# Fitting a nanobody to a response regulator

The target is a response regulator from Oceanospirillales, or possibly one domain of it: MSTKAESCVFLLENDKDIMDSVNQLCEEQGEVDLHCFSSWEELQTSLTNRSPRCLILSQENSSQSMVKRITDITRTYATIPVIVLGLQQDLMGAVASIQAGAIDYIEKPSFAGRLAQHIAALAS

The starting binder is a 115-residue nanobody: QVQLQESGGGLVQPGGSLRLSCAASGSTSSILLVGWYRQPPGKQREWVATIYKSGRLYYADSVKGRFAISRDNAKNTVYLQMNDLKPEDTAVYYCNALSRGGLSWGQGTQVTVSS

Folding the sequences together gives this model.
């Protein structure tokens, strides 16, 4: 268990199929530990104790709550890159997420290829 | 590792149907999901449908109600039933799978919808 900003990734998601898929991508890199959170509050609490290499936020319903979450993270933890796993065909939500500071917006459920590239870059 | 081979493409008239197959070989017990994608002429590859190991199904809005993804675990094959085909469905169709060892892609199969 690392106590520093080292080889861990935080995922906000409660869908087991998606969590398993992201975990498989992290395991392919060997040095990347995935920490899954089903609630925003639990994730925020963990950020006070740990600095992940990357934060993956899965969009559930409205893009407005996602933009607020991205904004809060980028203001408080400016060095943590944020990736959104977003809704299909939500162009306005995708643009808004990038404008709020996310480094990428990747549509679910087709995210595996592009997310793998980001995770591989973390393990370098 | 998992190897994938698509089949079932061809030329069909508007309103017609085709069934594509994605046959998997290798370490198939570790497959977590299979997805179908298509690349229309001159455009980027776009997602069509996904089936998870759990059996849950997802479709792009442009194909909902016309396409159906299904799976035969005994044959390690995933199907894409395409009904009410339209000229805009013309594309090379690819399948992929996420498994222990990463993401694998098939070679693609051409679907042409034309009068």
């Amino acid at each position: 268990m690392s106590t520093k900003a080292e080889s861990c990734v935080f995922l906000l998601e409660n869908d087991k199929d998606i969590m398993d898929s992201v975990n498989q991508l992290c395991e392919e890199q060997g040095e990347v530990d995935l920490h899954c959170f089903s609630s925003w509050e639990e994730l925020q609490t963990s950020l006070t104790n740990r600095s992940p290499r990357c934060l993956i936020l899965s969009q559930e319903n409205s893009s407005q709550s996602m933009v607020k979450r991205i904004t809060d993270i980028t203001r408080t933890y400016a060095t943590i890159p944020v990736i959104v796993l977003g809704l299909q065909q939500d162009l306005m939500g995708a643009v808004a997420s990038i404008q709020a500071g996310a480094i990428d917006y990747i549509e679910k459920p087709s995210f595996a290829g592009r997310l793998a590239q980001h995770i591989a870059a973390l393990a370098s | 590792q998992v190897q994938l081979q698509e089949s079932g493409g061809g030329l069909v008239q508007p309103g017609g149907s085709l069934r594509l197959s994605c046959a998997a070989s290798g370490s198939t017990s570790s497959i977590l999901l299979v997805g179908w994608y298509r690349q229309p002429p001159g455009k980027q590859r776009e997602w069509v449908a996904t089936i998870y190991k759990s059996g849950r199904l997802y479709y792009a809005d442009s194909v909902k109600g016309r396409f159906a993804i299904s799976r035969d675990n005994a044959k390690n094959t995933v199907y894409l039933q395409m009904n009410d085909l339209k000229p805009e469905d013309t594309a090379v169709y690819y399948c992929n799978a996420l498994s222990r060892g990463g993401l694998s892609w098939g070679q693609g199969t051409q679907v042409t919808v034309s009068s």

The site spans target helices and loops. It offers acidic side chains at D15, D17 and E28, a helical face bearing S21, Q24 and L25, and nonpolar surface at P109 and A112. The nanobody meets it with its three binding loops, CDR1 to CDR3, and part of its framework. Numbering is sequential along each chain and follows no antibody scheme.

All structures and effects on binding here are computed, and none has been tested experimentally. Each variant is made from, and compared with, the best design so far, called the incumbent.

## 1. R56->K

Problem: What happens when R56->K exchanges one positive side chain for another in CDR2?

Solution: Computed binding goes up sharply, and K56 is carried forward. Lysine keeps arginine's salt bridges to target D15 and D17 and also rests against D17. Its slimmer tip may fit these aspartates more closely.

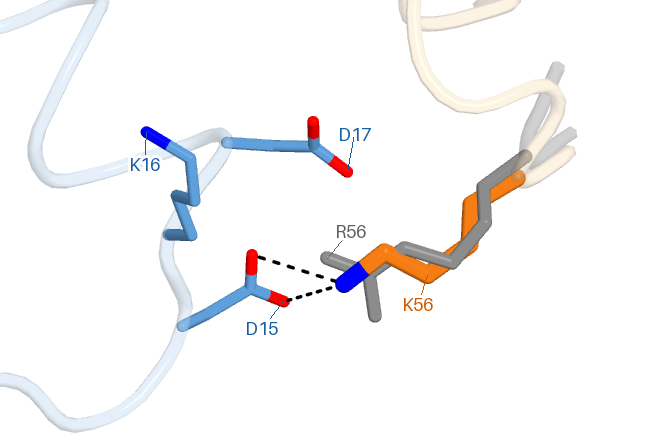
R56->K beside target D15, K16 and D17, with the old side chain gray, the new one orange and target residues blue. Here and below, any dashes link polar atoms that lie close in one sampled model; the text follows the consensus of the predictions, so the two can differ.

## 2. L33->F

Problem: How does L33->F, which puts an aromatic ring in CDR1, fare?

Solution: This variant is more likely to bind, by the model, and becomes the incumbent. Leucine only grazes target S21, whereas phenylalanine reaches target A112, and binder L32 gains contact with target D20. The ring probably fills space that leucine leaves open.

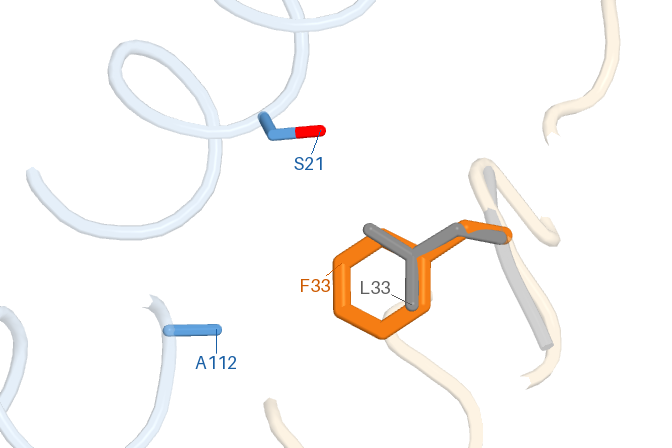
L33->F with target S21 and A112.

## 3. Y52->N

Problem: What follows when Y52->N trades a CDR2 ring for a small amide?

Solution: Computed binding goes down steeply. Tyrosine lies against target D17 and P109. Asparagine touches and hydrogen-bonds to D17 but gives up P109, while binder K56 loses its salt bridge to D17. The new bond apparently cannot repay those losses.

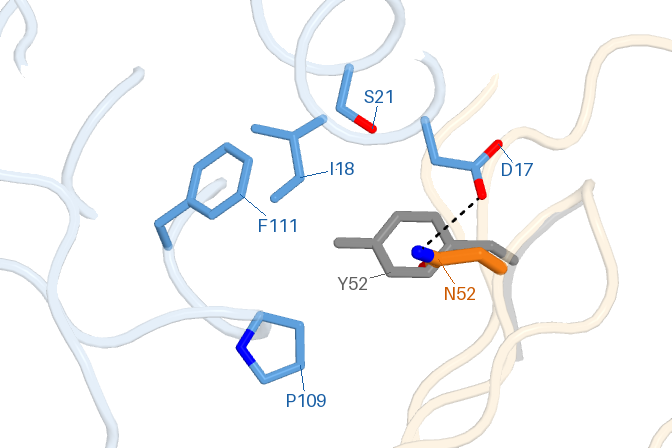
Y52->N among target D17, I18, S21, P109 and F111.

## 4. Y52->F

Problem: What if Y52->F removes only the hydroxyl at that position?

Solution: Computed binding goes up, and F52 joins the incumbent. The ring retains target D17 and P109 and adds I18. That hydrophobic neighbor plausibly suits a ring without a polar tip.

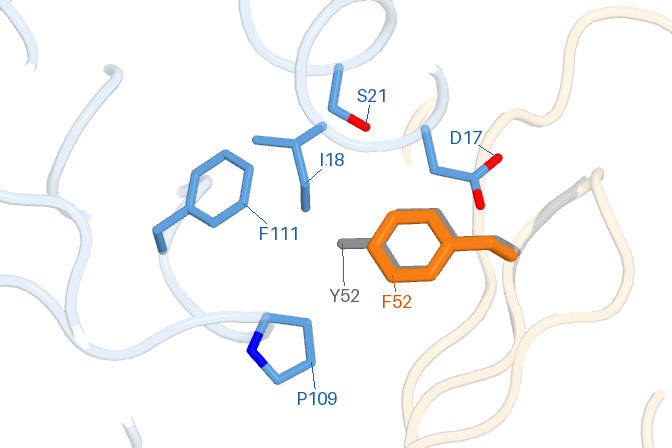
Y52->F among target D17, I18, S21, P109 and F111.

## 5. G102->R

Problem: How does CDR3 respond to the long, positive side chain of G102->R?

Solution: The model finds this variant less likely to bind. Glycine's backbone hydrogen bond to target E28 gives way to side-chain contact and a salt bridge. Binder Y58 and G101 gain hydrogen bonds, but binder F33 and F52 lose their packing against target S21 and I18, respectively, and K56 loses its bridge to target D17. Making room for arginine may shift the wider interface.

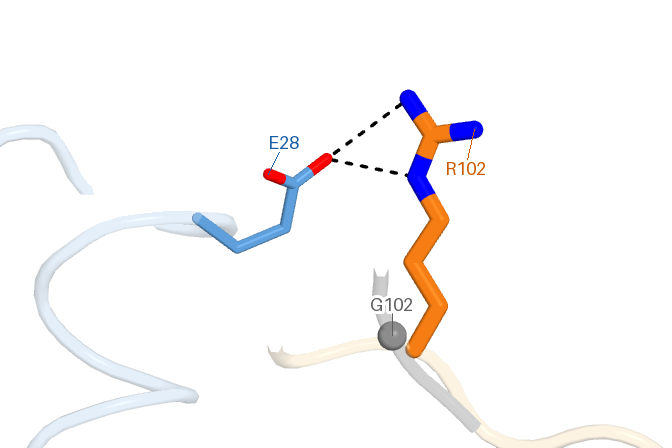
G102->R with target E28.

## 6. L103->G

Problem: What does removing a CDR3 side chain through L103->G do?

Solution: Computed binding falls a long way. Leucine sits against target A112, while glycine merely brushes target E28. Binder S99 gains a backbone hydrogen bond to target Q24, but the lost nonpolar contact seems to matter more.

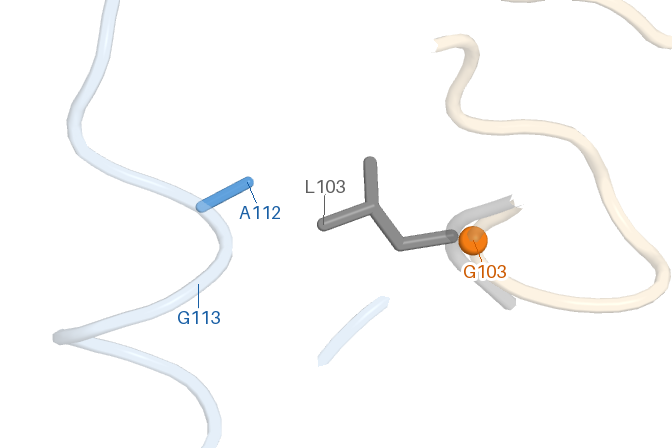
L103->G near target A112 and G113.

## 7. G102->V

Problem: Where does G102->V, adding a branched nonpolar group to CDR3, leave the design?

Solution: Computed binding goes down. Valine touches target E28 without glycine's backbone hydrogen bond. Although binder G101 gains a bond to target Q24, binder F33, T50 and F52 lose contact with target S21, P109 and I18, respectively. Here too, a side chain appears to disturb packing elsewhere.

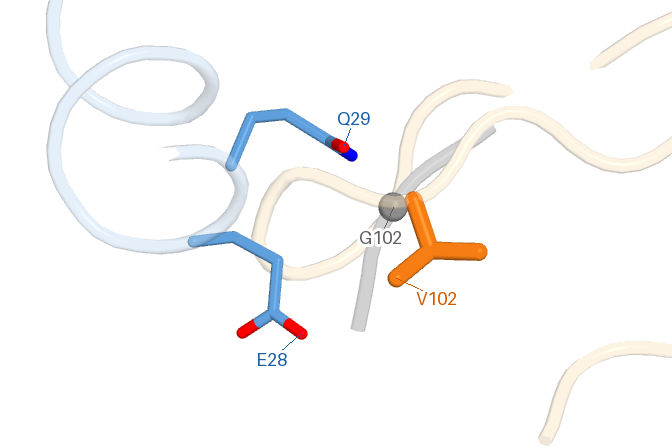
G102->V beside target E28 and Q29.

## 8. S54->R

Problem: What comes of adding positive charge to CDR2 with S54->R?

Solution: Computed binding stays about level, so S54 remains. Serine hydrogen-bonds to target D17. Arginine bonds to D17 through the backbone and forms salt bridges with target D17 and D20, but it lies against the like-charged target K16, and binder K56 loses its D17 bridge. Gains and costs may cancel.

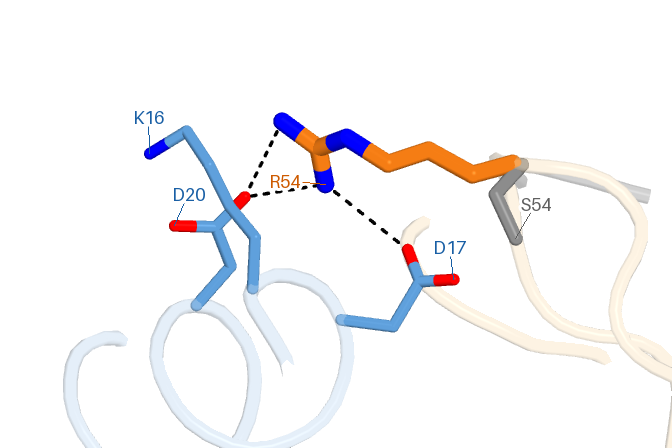
S54->R with target K16, D17 and D20.

## 9. L103->S

Problem: How does L103->S, placing a small polar residue in CDR3, compare with the incumbent?

Solution: By the model, it is much less likely to bind. Serine gives up leucine's contact with target A112 and scarcely reaches target E28. Binder Y37 loses target S110, and binder G102 loses its bond to E28, although S99 gains one to target Q24. Leucine may help seat the whole loop.

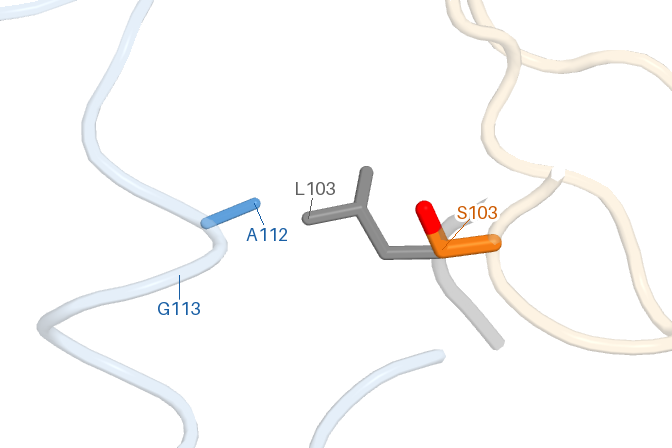
L103->S near target A112 and G113.

## 10. G102->S

Problem: What is the effect of G102->S, a modest increase in size within CDR3?

Solution: Computed binding drops heavily. Serine keeps glycine's backbone hydrogen bond to target E28, so the contacts do not explain the result. One possibility is that the loop needs a backbone shape that glycine adopts most easily.

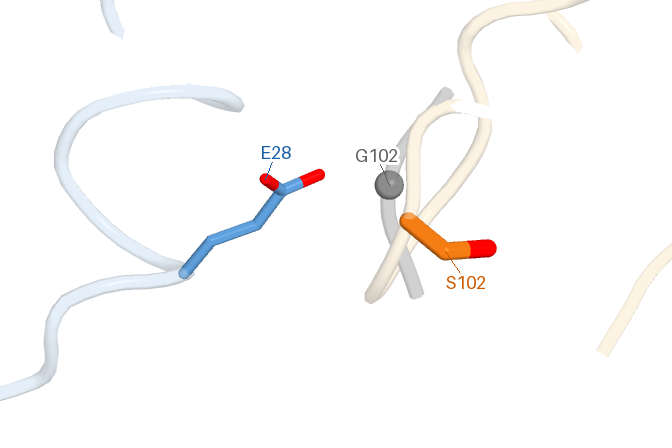
G102->S with target E28.

## 11. R100->E

Problem: What happens when R100->E reverses a charge in CDR3?

Solution: Predicted binding hardly moves, and the incumbent stands. Arginine and glutamate both only skim target Q24 and E28, which suggests that this position is too peripheral for its charge to count for much.

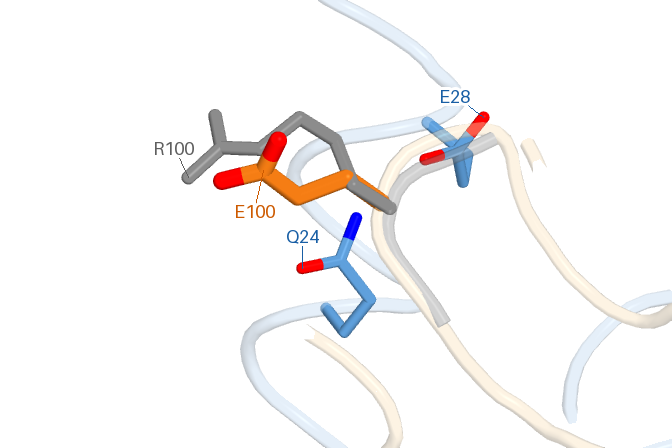
R100->E near target Q24 and E28.

## 12. G102->E

Problem: And if glutamate enters the same loop through G102->E?

Solution: Binding becomes far less likely, by the model. The backbone bond to target E28 disappears, and glutamate makes little contact there, perhaps because like charges repel. Binder F52 and L98 lose target I18 and Q24, respectively, despite new hydrogen bonds from binder Y58 and G101.

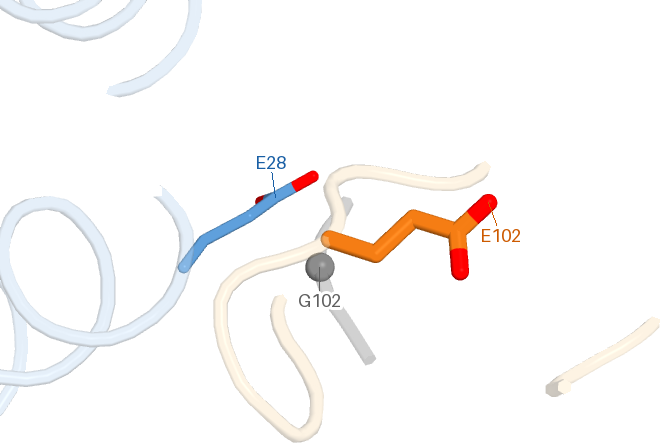
G102->E with target E28.

## 13. Y58->Q

Problem: How does the design take Y58->Q, which swaps a CDR2 ring for a flexible amide?

Solution: There is a large fall in computed binding. Tyrosine rests on target P109, which glutamine hardly meets. Proline's nonpolar ring is probably poorly served by this polar replacement.

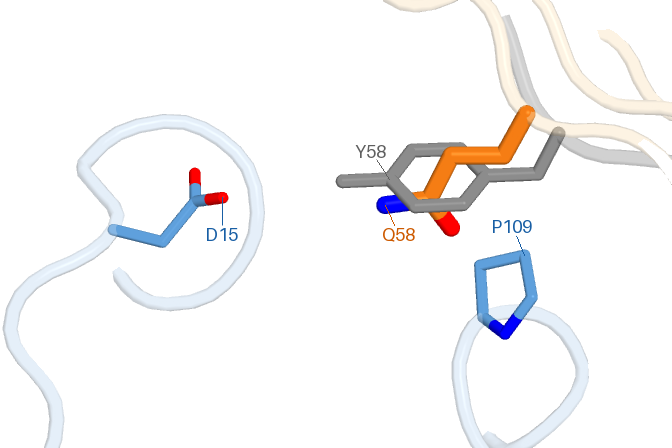
Y58->Q beside target D15 and P109.

## 14. Y58->F

Problem: What results when Y58->F keeps that ring and drops its hydroxyl?

Solution: Computed binding is essentially unchanged, and Y58 stays. Phenylalanine covers target P109 as tyrosine does, implying that the hydroxyl contributes little.

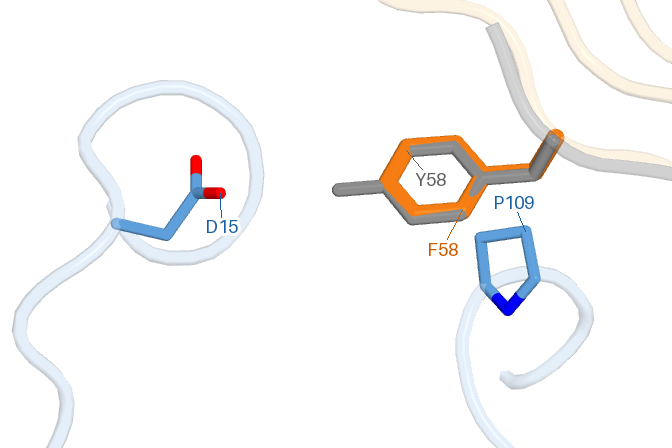
Y58->F beside target D15 and P109.

## 15. Y58->M

Problem: What about Y58->M, which offers a flexible nonpolar chain there?

Solution: The model rates it about as likely to bind as the incumbent, which is retained. Methionine also preserves the contact with target P109. Together, the variants here suggest that nonpolar coverage matters more than aromaticity.

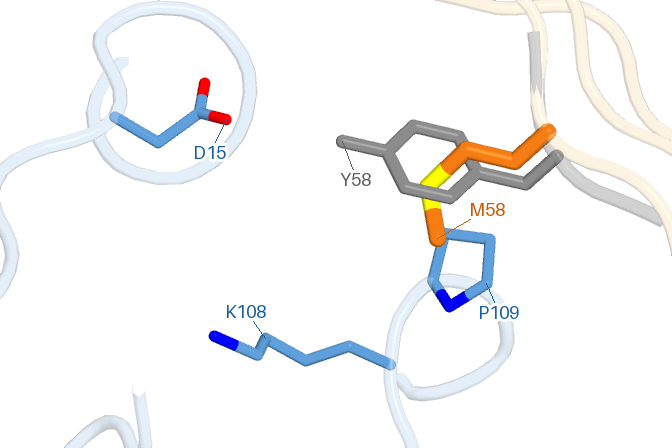
Y58->M with target D15, K108 and P109.

## 16. L98->H

Problem: How does L98->H, bringing a polar ring into CDR3, turn out?

Solution: Computed binding goes far down. Leucine nestles against target S21, Q24 and L25. With histidine, the model cannot place the binder reliably, so the new contacts are unknown. A flat, polar ring may be a poor match for this helical face.

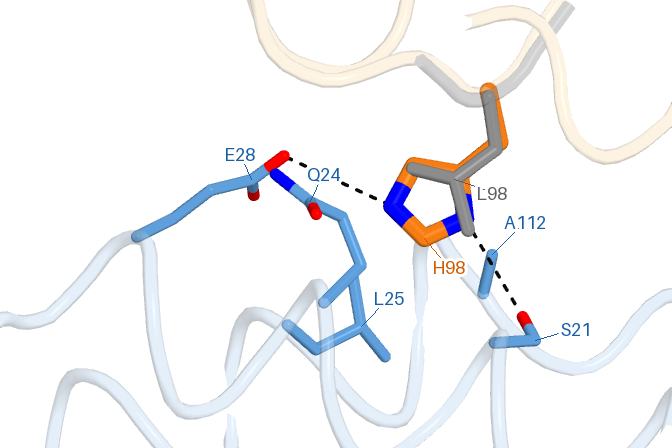
L98->H among target S21, Q24, L25, E28 and A112.

## 17. L98->W

Problem: What does L98->W do with a larger hydrophobic group in the same place?

Solution: This variant is far less likely to bind, by the model. No dependable arrangement emerges to show what replaces leucine's contacts with target S21, Q24 and L25. Since both rings fare badly, leucine's size and shape probably matter beyond its hydrophobicity.

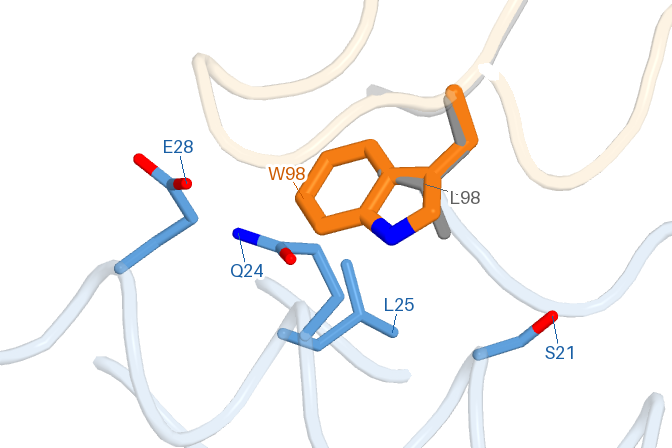
L98->W laid onto the earlier design's pose, with target S21, Q24, L25 and E28.

## 18. S54->K

Problem: What is the outcome when S54->K puts another lysine in CDR2?

Solution: Computed binding declines sharply. Lysine touches target D17 without serine's hydrogen bond, and binder K56 loses its bridge to D17. Unlike arginine here, lysine makes no compensating salt bridges, which may explain the difference.

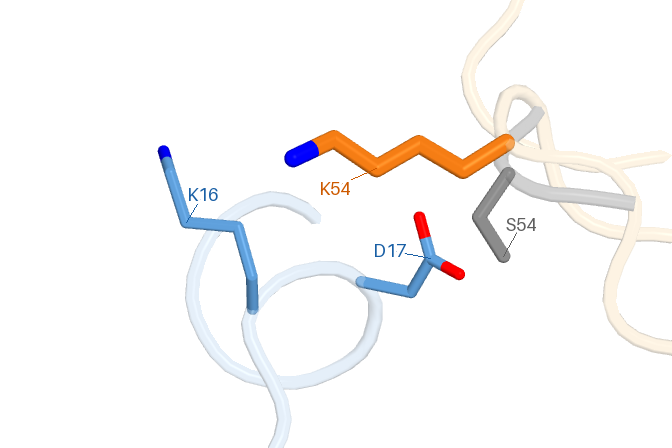
S54->K beside target K16 and D17.

## 19. S54->A

Problem: What happens if S54->A simply deletes the serine hydroxyl?

Solution: Computed binding goes down. Alanine cannot make serine's hydrogen bond and only brushes target D17, and binder K56 again loses its bridge there. Serine may hold the aspartate where K56 can reach it.

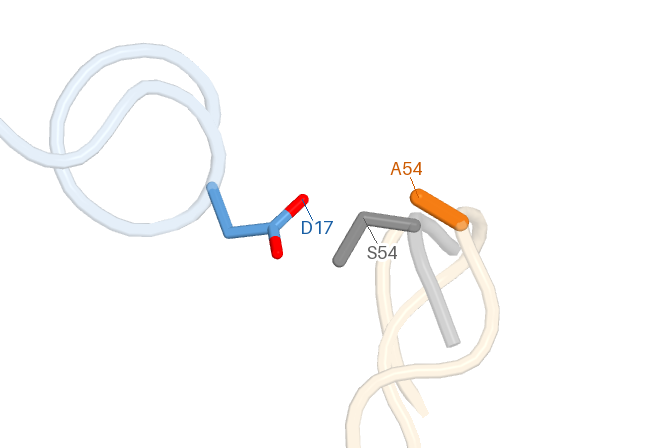
S54->A with target D17.

## What this target wants

The best design carries L33->F + Y52->F + R56->K and has a confidently predicted interface, with computed binding far above the start: QVQLQESGGGLVQPGGSLRLSCAASGSTSSILFVGWYRQPPGKQREWVATIFKSGKLYYADSVKGRFAISRDNAKNTVYLQMNDLKPEDTAVYYCNALSRGGLSWGQGTQVTVSS

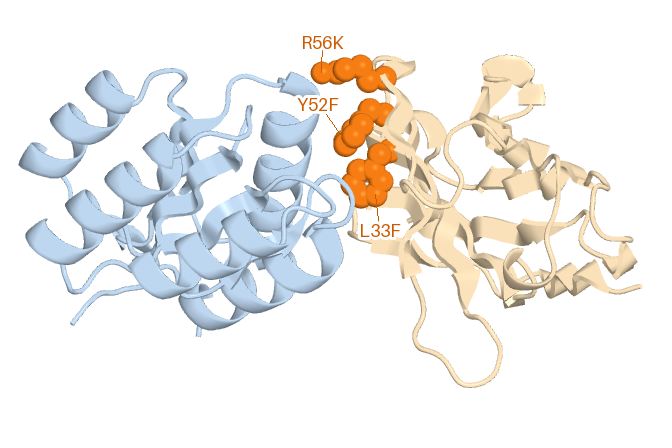
The whole final complex, with the target pale blue, the binder pale orange and the side chains from L33->F + Y52->F + R56->K as orange spheres.

At target D15 and D17, the predictions favor binder K56 for salt bridges, with the small hydroxyl of S54 alongside. Extra positive charge at 54 brings no net gain, and every replacement tried there costs K56 its bridge to D17.

Elsewhere, they mostly favor well-fitted nonpolar side chains: binder F33 against target S21 and A112, F52 against D17, I18 and P109, L98 along S21, Q24 and L25, and L103 on A112. Binder position 58 covers target P109 about equally well with tyrosine, phenylalanine or methionine. Framework Y37 and W47 also meet the target around S110, though neither is varied.

Near target E28, the model prefers glycine at binder 102 to every alternative tried, while position 100 tolerates either charge. The predictions argue against side chains at 102, rings at 98, and small or polar replacements at 52, 58 and 103, even when such a change offers a new hydrogen bond or salt bridge.